The target was a protein of the nuclear transport factor 2 family, from Pseudomonadota. Its site consisted of a helix and the flanking loops, where hydrophobic side chains lay among charged ones, arginine in particular.

Target sequence: MWLAIIVMCLLVAGCGQQKIDKNEQIIKLIKAMETALENKHVDDFMAHISDDVQTEHSWGIKDIERLLRIRLMGRSSVHIHPQLKNIEWLNESDSSAQVHLAVAMAATEFSLADLAKVNADLMTFHVTFERRSGDYIITQARWQRARPLDFL

The starting design was a minibinder of 71 residues: SELKKIAEIMKKELDPLKAFIINLFEKRIANLGKGSKEYNDLLDELDDKYIPLYEKMFKEYEKLKKIIAAQ

The two are predicted to dock like this:
């Protein structure tokens, strides 16, 4: 937290409005993807992922879509809380960002303050967004199981 | 109470079936060479047999849960 505060202060001082706008674009995309999953609109979620996405296990876009549909089946409701841990811009042209997320998902409404008490699926994601045709799209992703500690 | 017992039995069958489907995809199908005969055969079996079976059983379970909640 303390280092993240220092980095944010430096970013604001050095590159004000344009950096705020690009970070906000990423945050809005994450929110759109969250909303898509909570509504079980899988196609809307997948629209933010590139057809040539690269993953750790040679999974392509169809594998990701199928896993998502399998994970969502048998759920009458879906509640998702993503926590943005970091956005790292890889170049000065704002064309590529690496994003670190902790994500909790459950079948019932919950708060992140109660994660230790809730039966939620906890994952961390490391995602690369690249600008293509004026919009950001996910081109790389890896994920792993998370613990409640990862949401602090 | 008879209905609650039936619902509990159905859930005990649904949970392992979902775990089997997830494991079949994550551990076998997704690690096979795309376009291989085994990949295509297992993916067809997942799509045509296991997922529809789970969805049918889950719909019946949900109906029962609603009946129980209305009592």
């Amino acid at each position: 937290m303390w280092l993240a505060i220092i980095v944010m202060c430096l970013l604001v001082a050095g590159c004000g409005q344009q950096k705020i706008d690009k970070n906000e674009q990423i945050i809005k995309l994450i929110k759109a993807m969250e909303t898509a999953l909570e509504n079980k609109h899988v196609d809307d979620f997948m629209a933010h992922i590139s057809d040539d996405v690269q993953t750790e296990h040679s999974w392509g876009i169809k594998d990701i879509e199928r896993l998502l549909r399998i994970r969502l089946m048998g759920r009458s409701s879906v509640h998702i809380h993503p926590q943005l841990k970091n956005i790292e811009w890889l170049n000065e042209s704002d064309s590529s960002a690496q994003v670190h997320l902790a994500v909790a998902m459950a079948a019932t409404e919950f708060s992140l303050a109660d994660l230790a008490k809730v039966n939620a699926d906890l994952m961390t994601f490391h995602v690369t967004f690249e600008r293509r045709s004026g919009d950001y799209i996910i081109t790389q992703a890896r994920w792993q199981r998370a613990r409640p500690l990862d949401f602090l | 109470s008879e209905l609650k017992k039936i619902a509990e039995i159905m859930k005990k069958e649904l949970d392992p079936l979902k775990a089997f489907i997830i494991n079949l995809f994550e551990k076998r199908i997704a690690n096979l060479g795309k376009g291989s005969k085994e990949y295509n055969d297992l993916l067809d079996e997942l799509d045509d047999k296991y997922i529809p079976l789970y969805e049918k059983m889950f719909k019946e379970y949900e109906k029962l849960k609603k009946i129980i909640a209305a009592q």

All structures and binding outcomes here were computed predictions, with nothing measured in an experiment.

At the start, Phe25 on the binder's first helix nestled against the target's Trp59, Asp63, Arg66, Leu67 and Ile70. On the second helix, Asp47 formed a salt bridge with target Arg66, while Tyr54 and Phe58 rested on the target loop containing Met73 and Gly74. Each round mutated the best design so far, called the reference.

## Round 1: Phe25 and Tyr54

Leucine in place of Phe25, with arginine in place of Tyr54, was predicted to weaken binding. The variant could not be placed reliably on the target. Leucine may have covered less of the patch around target Leu67, and arginine would have brought a charge toward the hydrophobic target Met73.

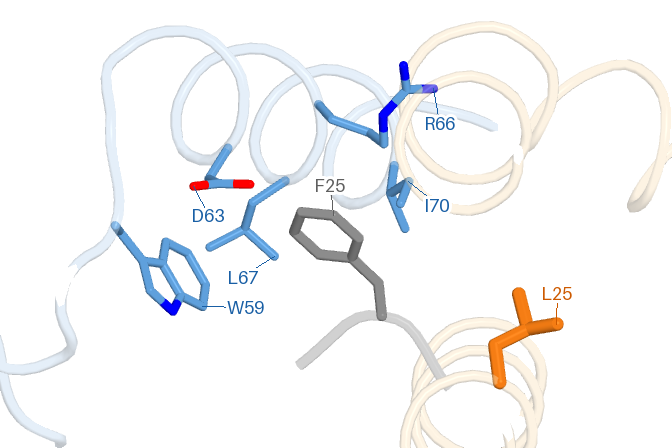
Leucine (orange) in place of Phe25 (gray), overlaid on the reference pose, with target Trp59, Asp63, Arg66, Leu67 and Ile70 in blue. Only one of the repeated predictions is pictured each time, with dashes for its possible hydrogen bonds; the text goes by what most predictions agree on, which may be fewer bonds.

## Round 2: Ile22

Methionine in place of Ile22 left predicted binding about the same, so the reference stood. From the first helix, isoleucine had only grazed target Ile70 and Arg71. The longer methionine settled against Ile70, as did binder Ile51, but the added contact brought no clear benefit.

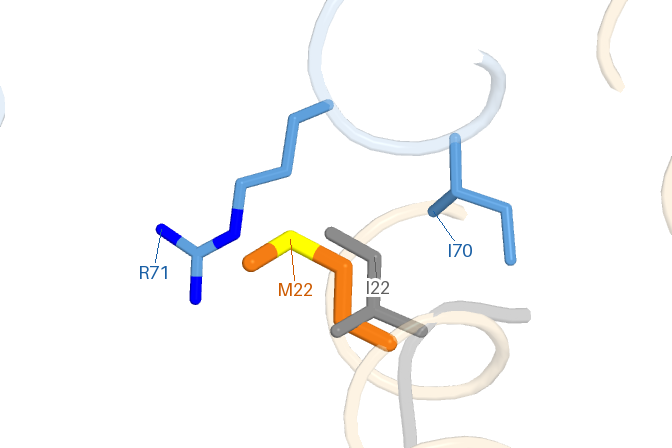
Methionine in place of Ile22, beside target Ile70 and Arg71.

## Round 3: Leu46 and Tyr54

The calculation disfavored glutamate in place of Leu46 combined with phenylalanine in place of Tyr54. No dependable pose emerged. Leu46 had lain at the fringe of target Arg66 and Ile70. Adding a charge there, removing the tyrosine hydroxyl near target Gly74, or both might have been responsible.

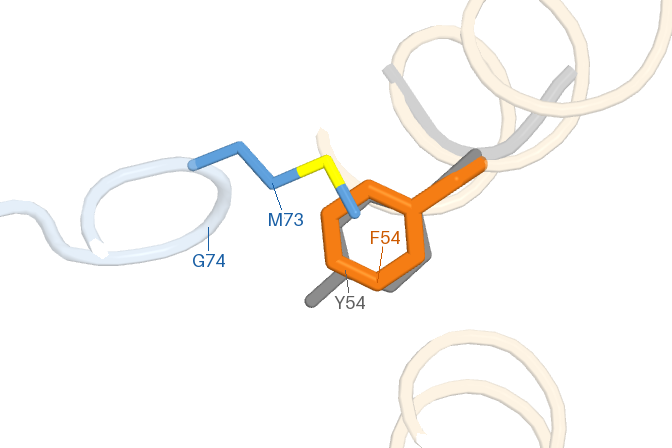
Phenylalanine in place of Tyr54, overlaid on the reference pose near target Met73 and Gly74.

## Round 4: Lys27 and Ala30

With isoleucine in place of Lys27 and glutamate in place of Ala30, the modelled interface improved, and this became the reference. Neither new side chain on the first helix touched the target steadily, and the alanine's contact with target Trp59 disappeared.

The binder shifted, however. Its Ile51 and Glu55 met target Arg69, the latter in a salt bridge, and its Glu62 hydrogen-bonded to target Ser76. Binder Lys18 also escaped the like charge of target Arg75. These gains apparently outweighed the loss of binder Glu26's contacts with target Leu67 and Arg71.

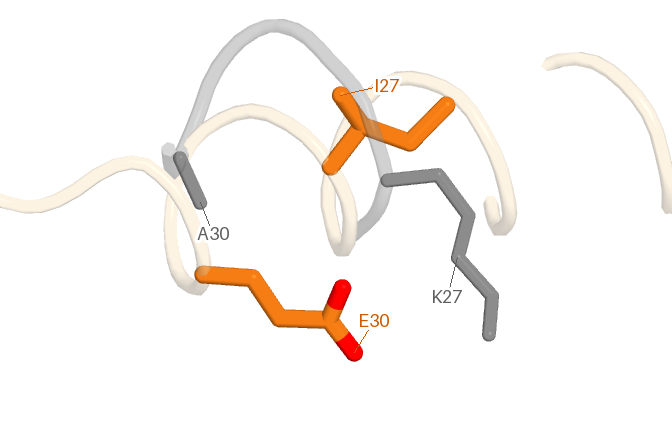
Glutamate in place of Ala30 and isoleucine in place of Lys27, with the earlier binder overlaid on the new pose.

## Round 5: Asn23

Alanine in place of Asn23 was predicted to stabilize the complex and was kept. Contacts did not explain this, since neither residue steadily engaged the target. Alanine suits helices much better than asparagine does, so it may have steadied the first helix.

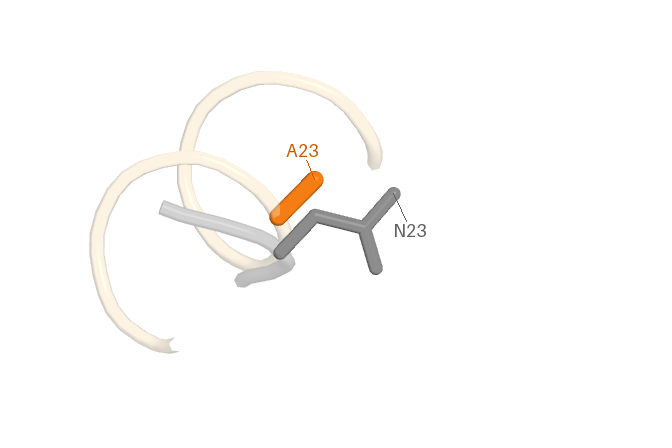
Alanine in place of Asn23, with no target residue near enough to show.

## Round 6: Phe25 and Phe58

Glutamate in place of Phe25 and asparagine in place of Phe58 came out far behind in the prediction, without a trustworthy pose. In the reference, Phe25 had covered target Trp59, Arg66 and Ile70, and Phe58 had lain along target Gly74 to Ser76. Smaller polar side chains probably could not replace these broad, water-excluding surfaces.

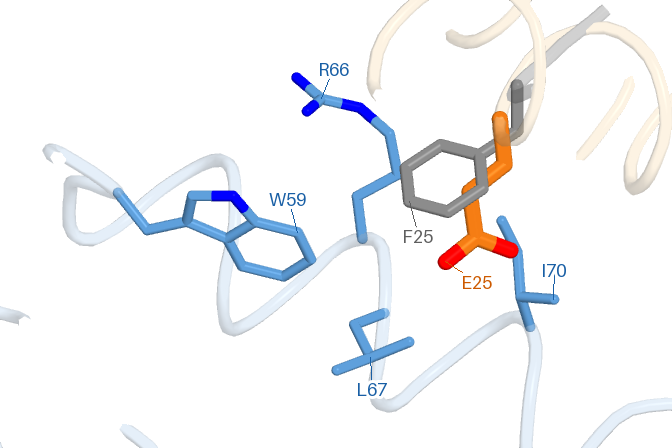
Glutamate in place of Phe25, overlaid on the reference pose among target Trp59, Arg66, Leu67 and Ile70.

## Round 7: Arg28 and Tyr54

Isoleucine in place of Arg28, with serine in place of Tyr54, was strongly disfavored by the calculation. Position 28 had no lasting target contact either way. Serine still touched target Met73 but lost tyrosine's packing and backbone hydrogen bond at target Gly74, and binder Glu62 let go of target Ser76. A looser hold on this loop seemed the likelier cause, though the mutations were not tested apart.

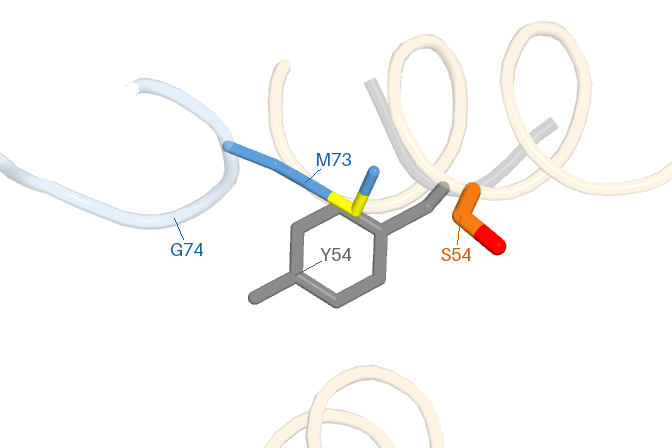
Serine in place of Tyr54, beside target Met73 and Gly74.

## Round 8: Tyr54 and Phe58

Phenylalanine in place of Tyr54 and threonine in place of Phe58 were predicted to weaken binding greatly. The binder's placement became uncertain. Phenylalanine lacks a hydroxyl to offer the backbone of target Gly74, and threonine was presumably too small to cover the loop as Phe58 had.

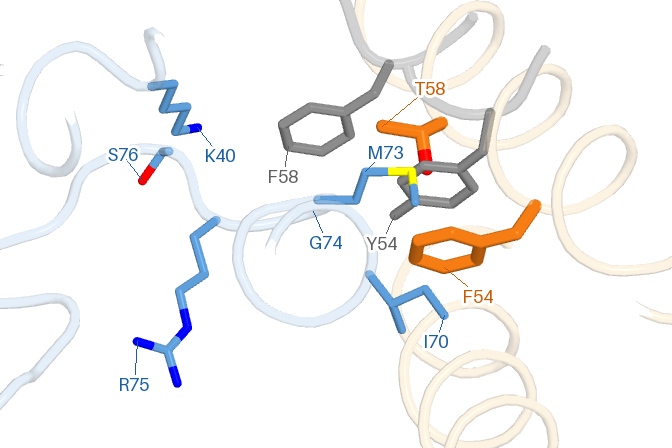
Threonine in place of Phe58 and phenylalanine in place of Tyr54, with target residues including Met73, Gly74, Arg75 and Ser76.

## Round 9: Leu32 and Pro52

Isoleucine in place of Leu32 and aspartate in place of Pro52 came out ahead in the prediction, and both were carried forward. Neither old residue had held a steady contact. Now Ile32, in the binder's loop, leaned on target Ser58 and Trp59, while Asp52 formed a salt bridge with target Arg69.

Target Arg66 also changed partners, giving up binder Leu43 and its salt bridge with Asp47 for bridges with Asp44 and Asp48. Removing a proline may have let the second helix present its acidic side chains better.

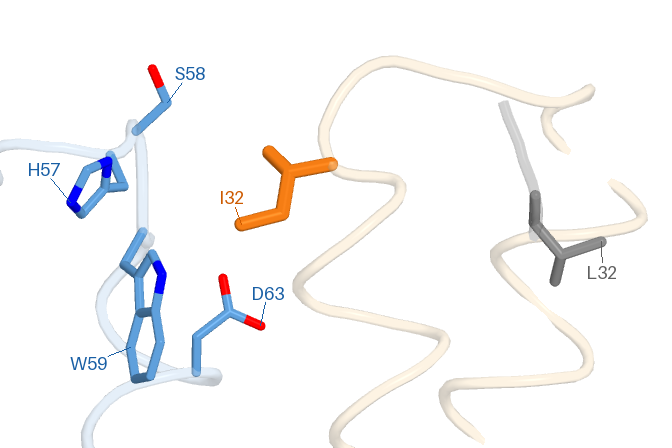
Isoleucine in place of Leu32 near target His57, Ser58, Trp59 and Asp63, with the earlier binder overlaid on the new pose.

## Round 10: Phe25 and Tyr54

With isoleucine in place of Phe25 and tryptophan in place of Tyr54, the modelled interface deteriorated sharply, leaving no convincing pose. Both replacements were hydrophobic, which suggested that shape mattered too. Isoleucine lacks the flat ring that had spanned target Trp59 to Ile70, and bulky tryptophan may not have reproduced the hydrogen bond to target Gly74.

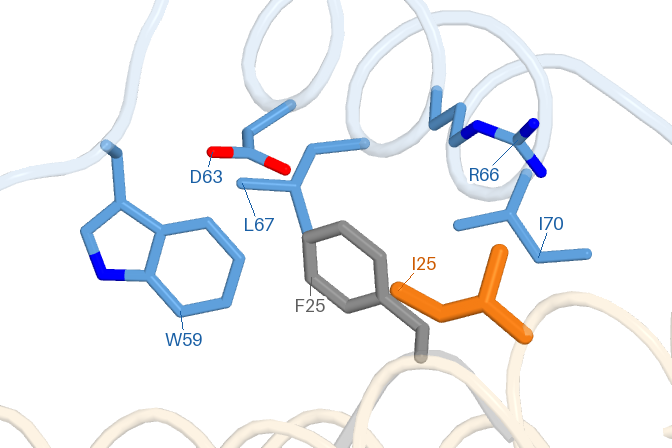
Isoleucine in place of Phe25, among target Trp59, Asp63, Arg66, Leu67 and Ile70.

## Round 11: Asp47 and Phe58

Tryptophan in place of Asp47, with aspartate in place of Phe58, was predicted to destabilize the complex. Tryptophan reached beyond target Arg66 to Arg69 and Ile70. Asp58, however, only brushed target Gly74, and the losses elsewhere included binder Glu62's hydrogen bond to target Ser76. Extra contact on the target helix seemingly could not make up for uncovering the loop.

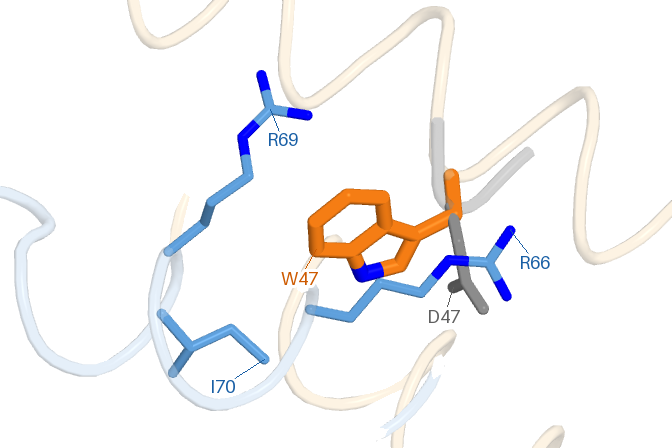
Tryptophan in place of Asp47, beside target Arg66, Arg69 and Ile70.

## Round 12: Phe25 and Ile32

Alanine in place of Phe25 and leucine in place of Ile32 fell far behind in the prediction. Of the whole patch beneath Phe25, alanine kept only a glancing contact with target Ile70, while Leu32 scarcely reached target His57 and Trp59. Both mutations removed packing against Trp59, so both plausibly contributed.

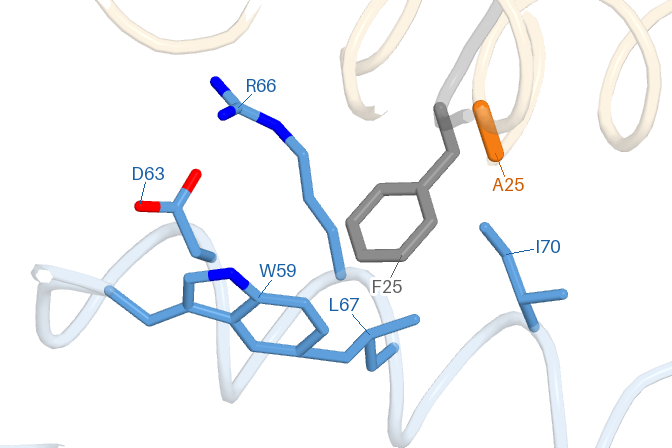
Alanine in place of Phe25, with target Trp59, Asp63, Arg66, Leu67 and Ile70.

## Round 13: Asp44 and Asp48

Leucine in place of Asp44 and threonine in place of Asp48 were predicted to destabilize the complex severely. No reliable arrangement was found. Both aspartates had formed salt bridges with target Arg66, and their neutral replacements probably left its positive charge poorly compensated.

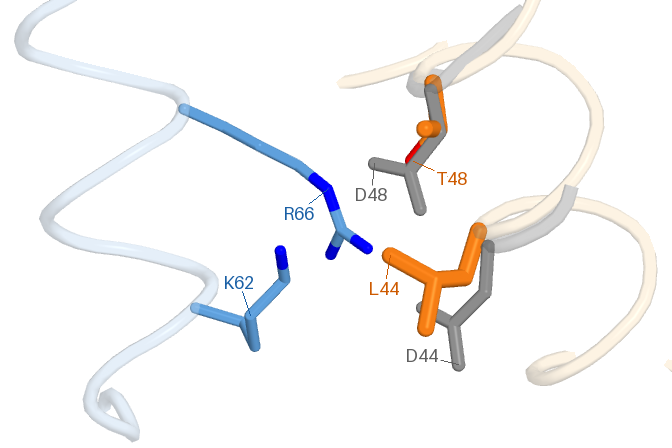
Threonine in place of Asp48 and leucine in place of Asp44, overlaid on the reference pose near target Lys62 and Arg66.

## Round 14: Asp52 and Tyr54

Glutamate in place of Asp52, with glutamine in place of Tyr54, was heavily disfavored by the calculation, and the pose was unresolved. Glutamate kept the charge that had paired with target Arg69, though on a longer arm. Glutamine removed the ring lying against target Met73, the more drastic change and perhaps the costlier one.

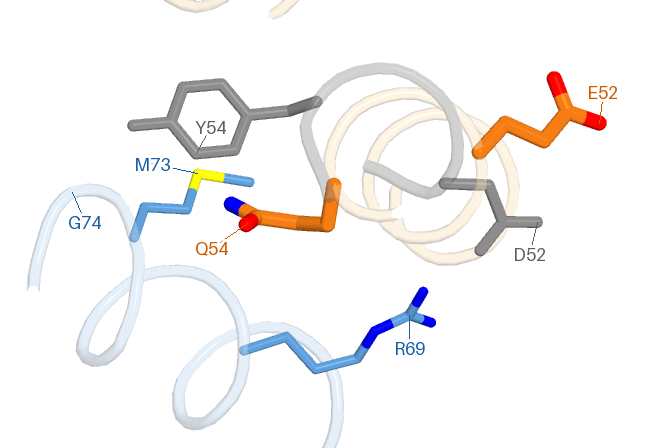
Glutamine in place of Tyr54 and glutamate in place of Asp52, overlaid on the reference pose near target Arg69, Met73 and Gly74.

## Round 15: Ile32 and Phe58

With glutamate in place of Ile32 and tyrosine in place of Phe58, predicted binding weakened greatly. Glutamate gave up the close fit against target Ser58 and Trp59. Tyrosine gained a hydrogen bond to the backbone of target Gly74, but both it and binder Glu62 lost touch with target Ser76. The new bond apparently did not repay these losses.

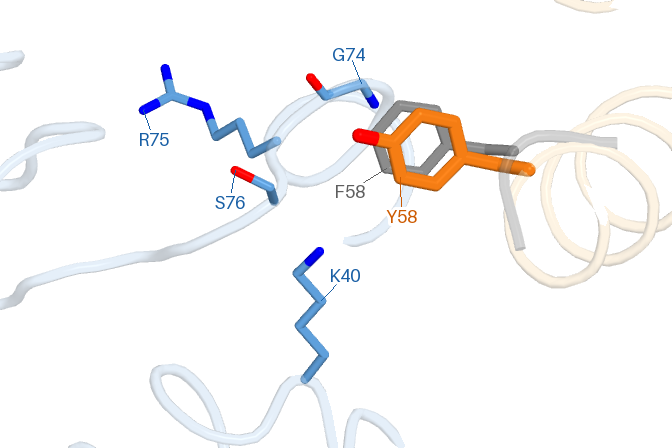
Tyrosine in place of Phe58, with target Lys40, Gly74, Arg75 and Ser76.

## Round 16: Asp47 and Lys65

Leucine in place of Asp47 and isoleucine in place of Lys65 were predicted to strengthen binding, and both were kept. Position 47 lay against target Arg66 before and after, and position 65 had no steady partner, so the contacts offered little explanation. With binder Asp44 and Asp48 already balancing the arginine's charge, leucine may have better suited its hydrocarbon stem.

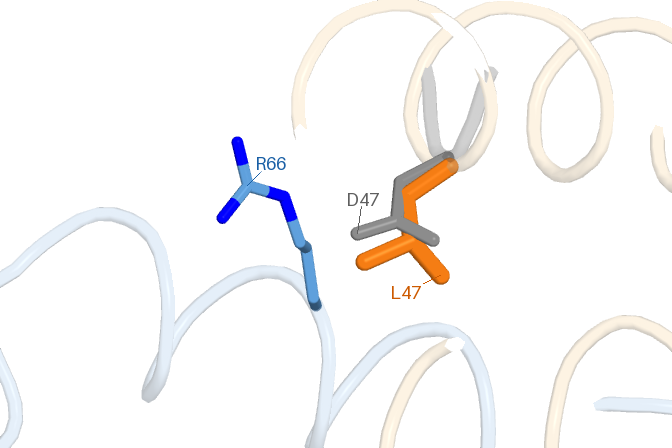
Leucine in place of Asp47, beside target Arg66.

## What the target wants

Round 16 gave the best design overall, far ahead of the start in the prediction and with a confidently modelled interface. It combined the mutations from rounds 4, 5, 9 and 16.

Final sequence: SELKKIAEIMKKELDPLKAFIIALFEIRIENIGKGSKEYNDLLDELLDKYIDLYEKMFKEYEKLIKIIAAQ

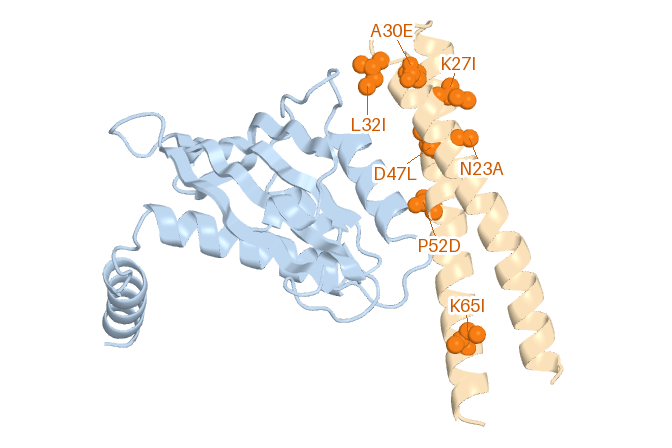
The whole final complex, with the target in pale blue, the binder in pale orange and side chains changed from the start as orange spheres.

The predictions favored three aromatic anchors on the binder: Phe25 on the patch around target Trp59, Leu67 and Ile70; Tyr54 against target Met73, with a hydrogen bond to the Gly74 backbone; and Phe58 along the same loop. Every variant that altered one of them fell behind, although each carried two mutations.

Around these anchors, the calculation favored an acidic second helix, with Asp44 and Asp48 facing target Arg66, Asp52 and Glu55 facing target Arg69, and Glu62 reaching target Ser76. The preferred design also had hydrophobic Ile32 against target Trp59, Leu47 along target Arg66, and a helix-friendly alanine at position 23. By these predictions, a binder should avoid small, charged or reshaped anchors, a charge at position 32, and the loss of the acidic pair facing target Arg66.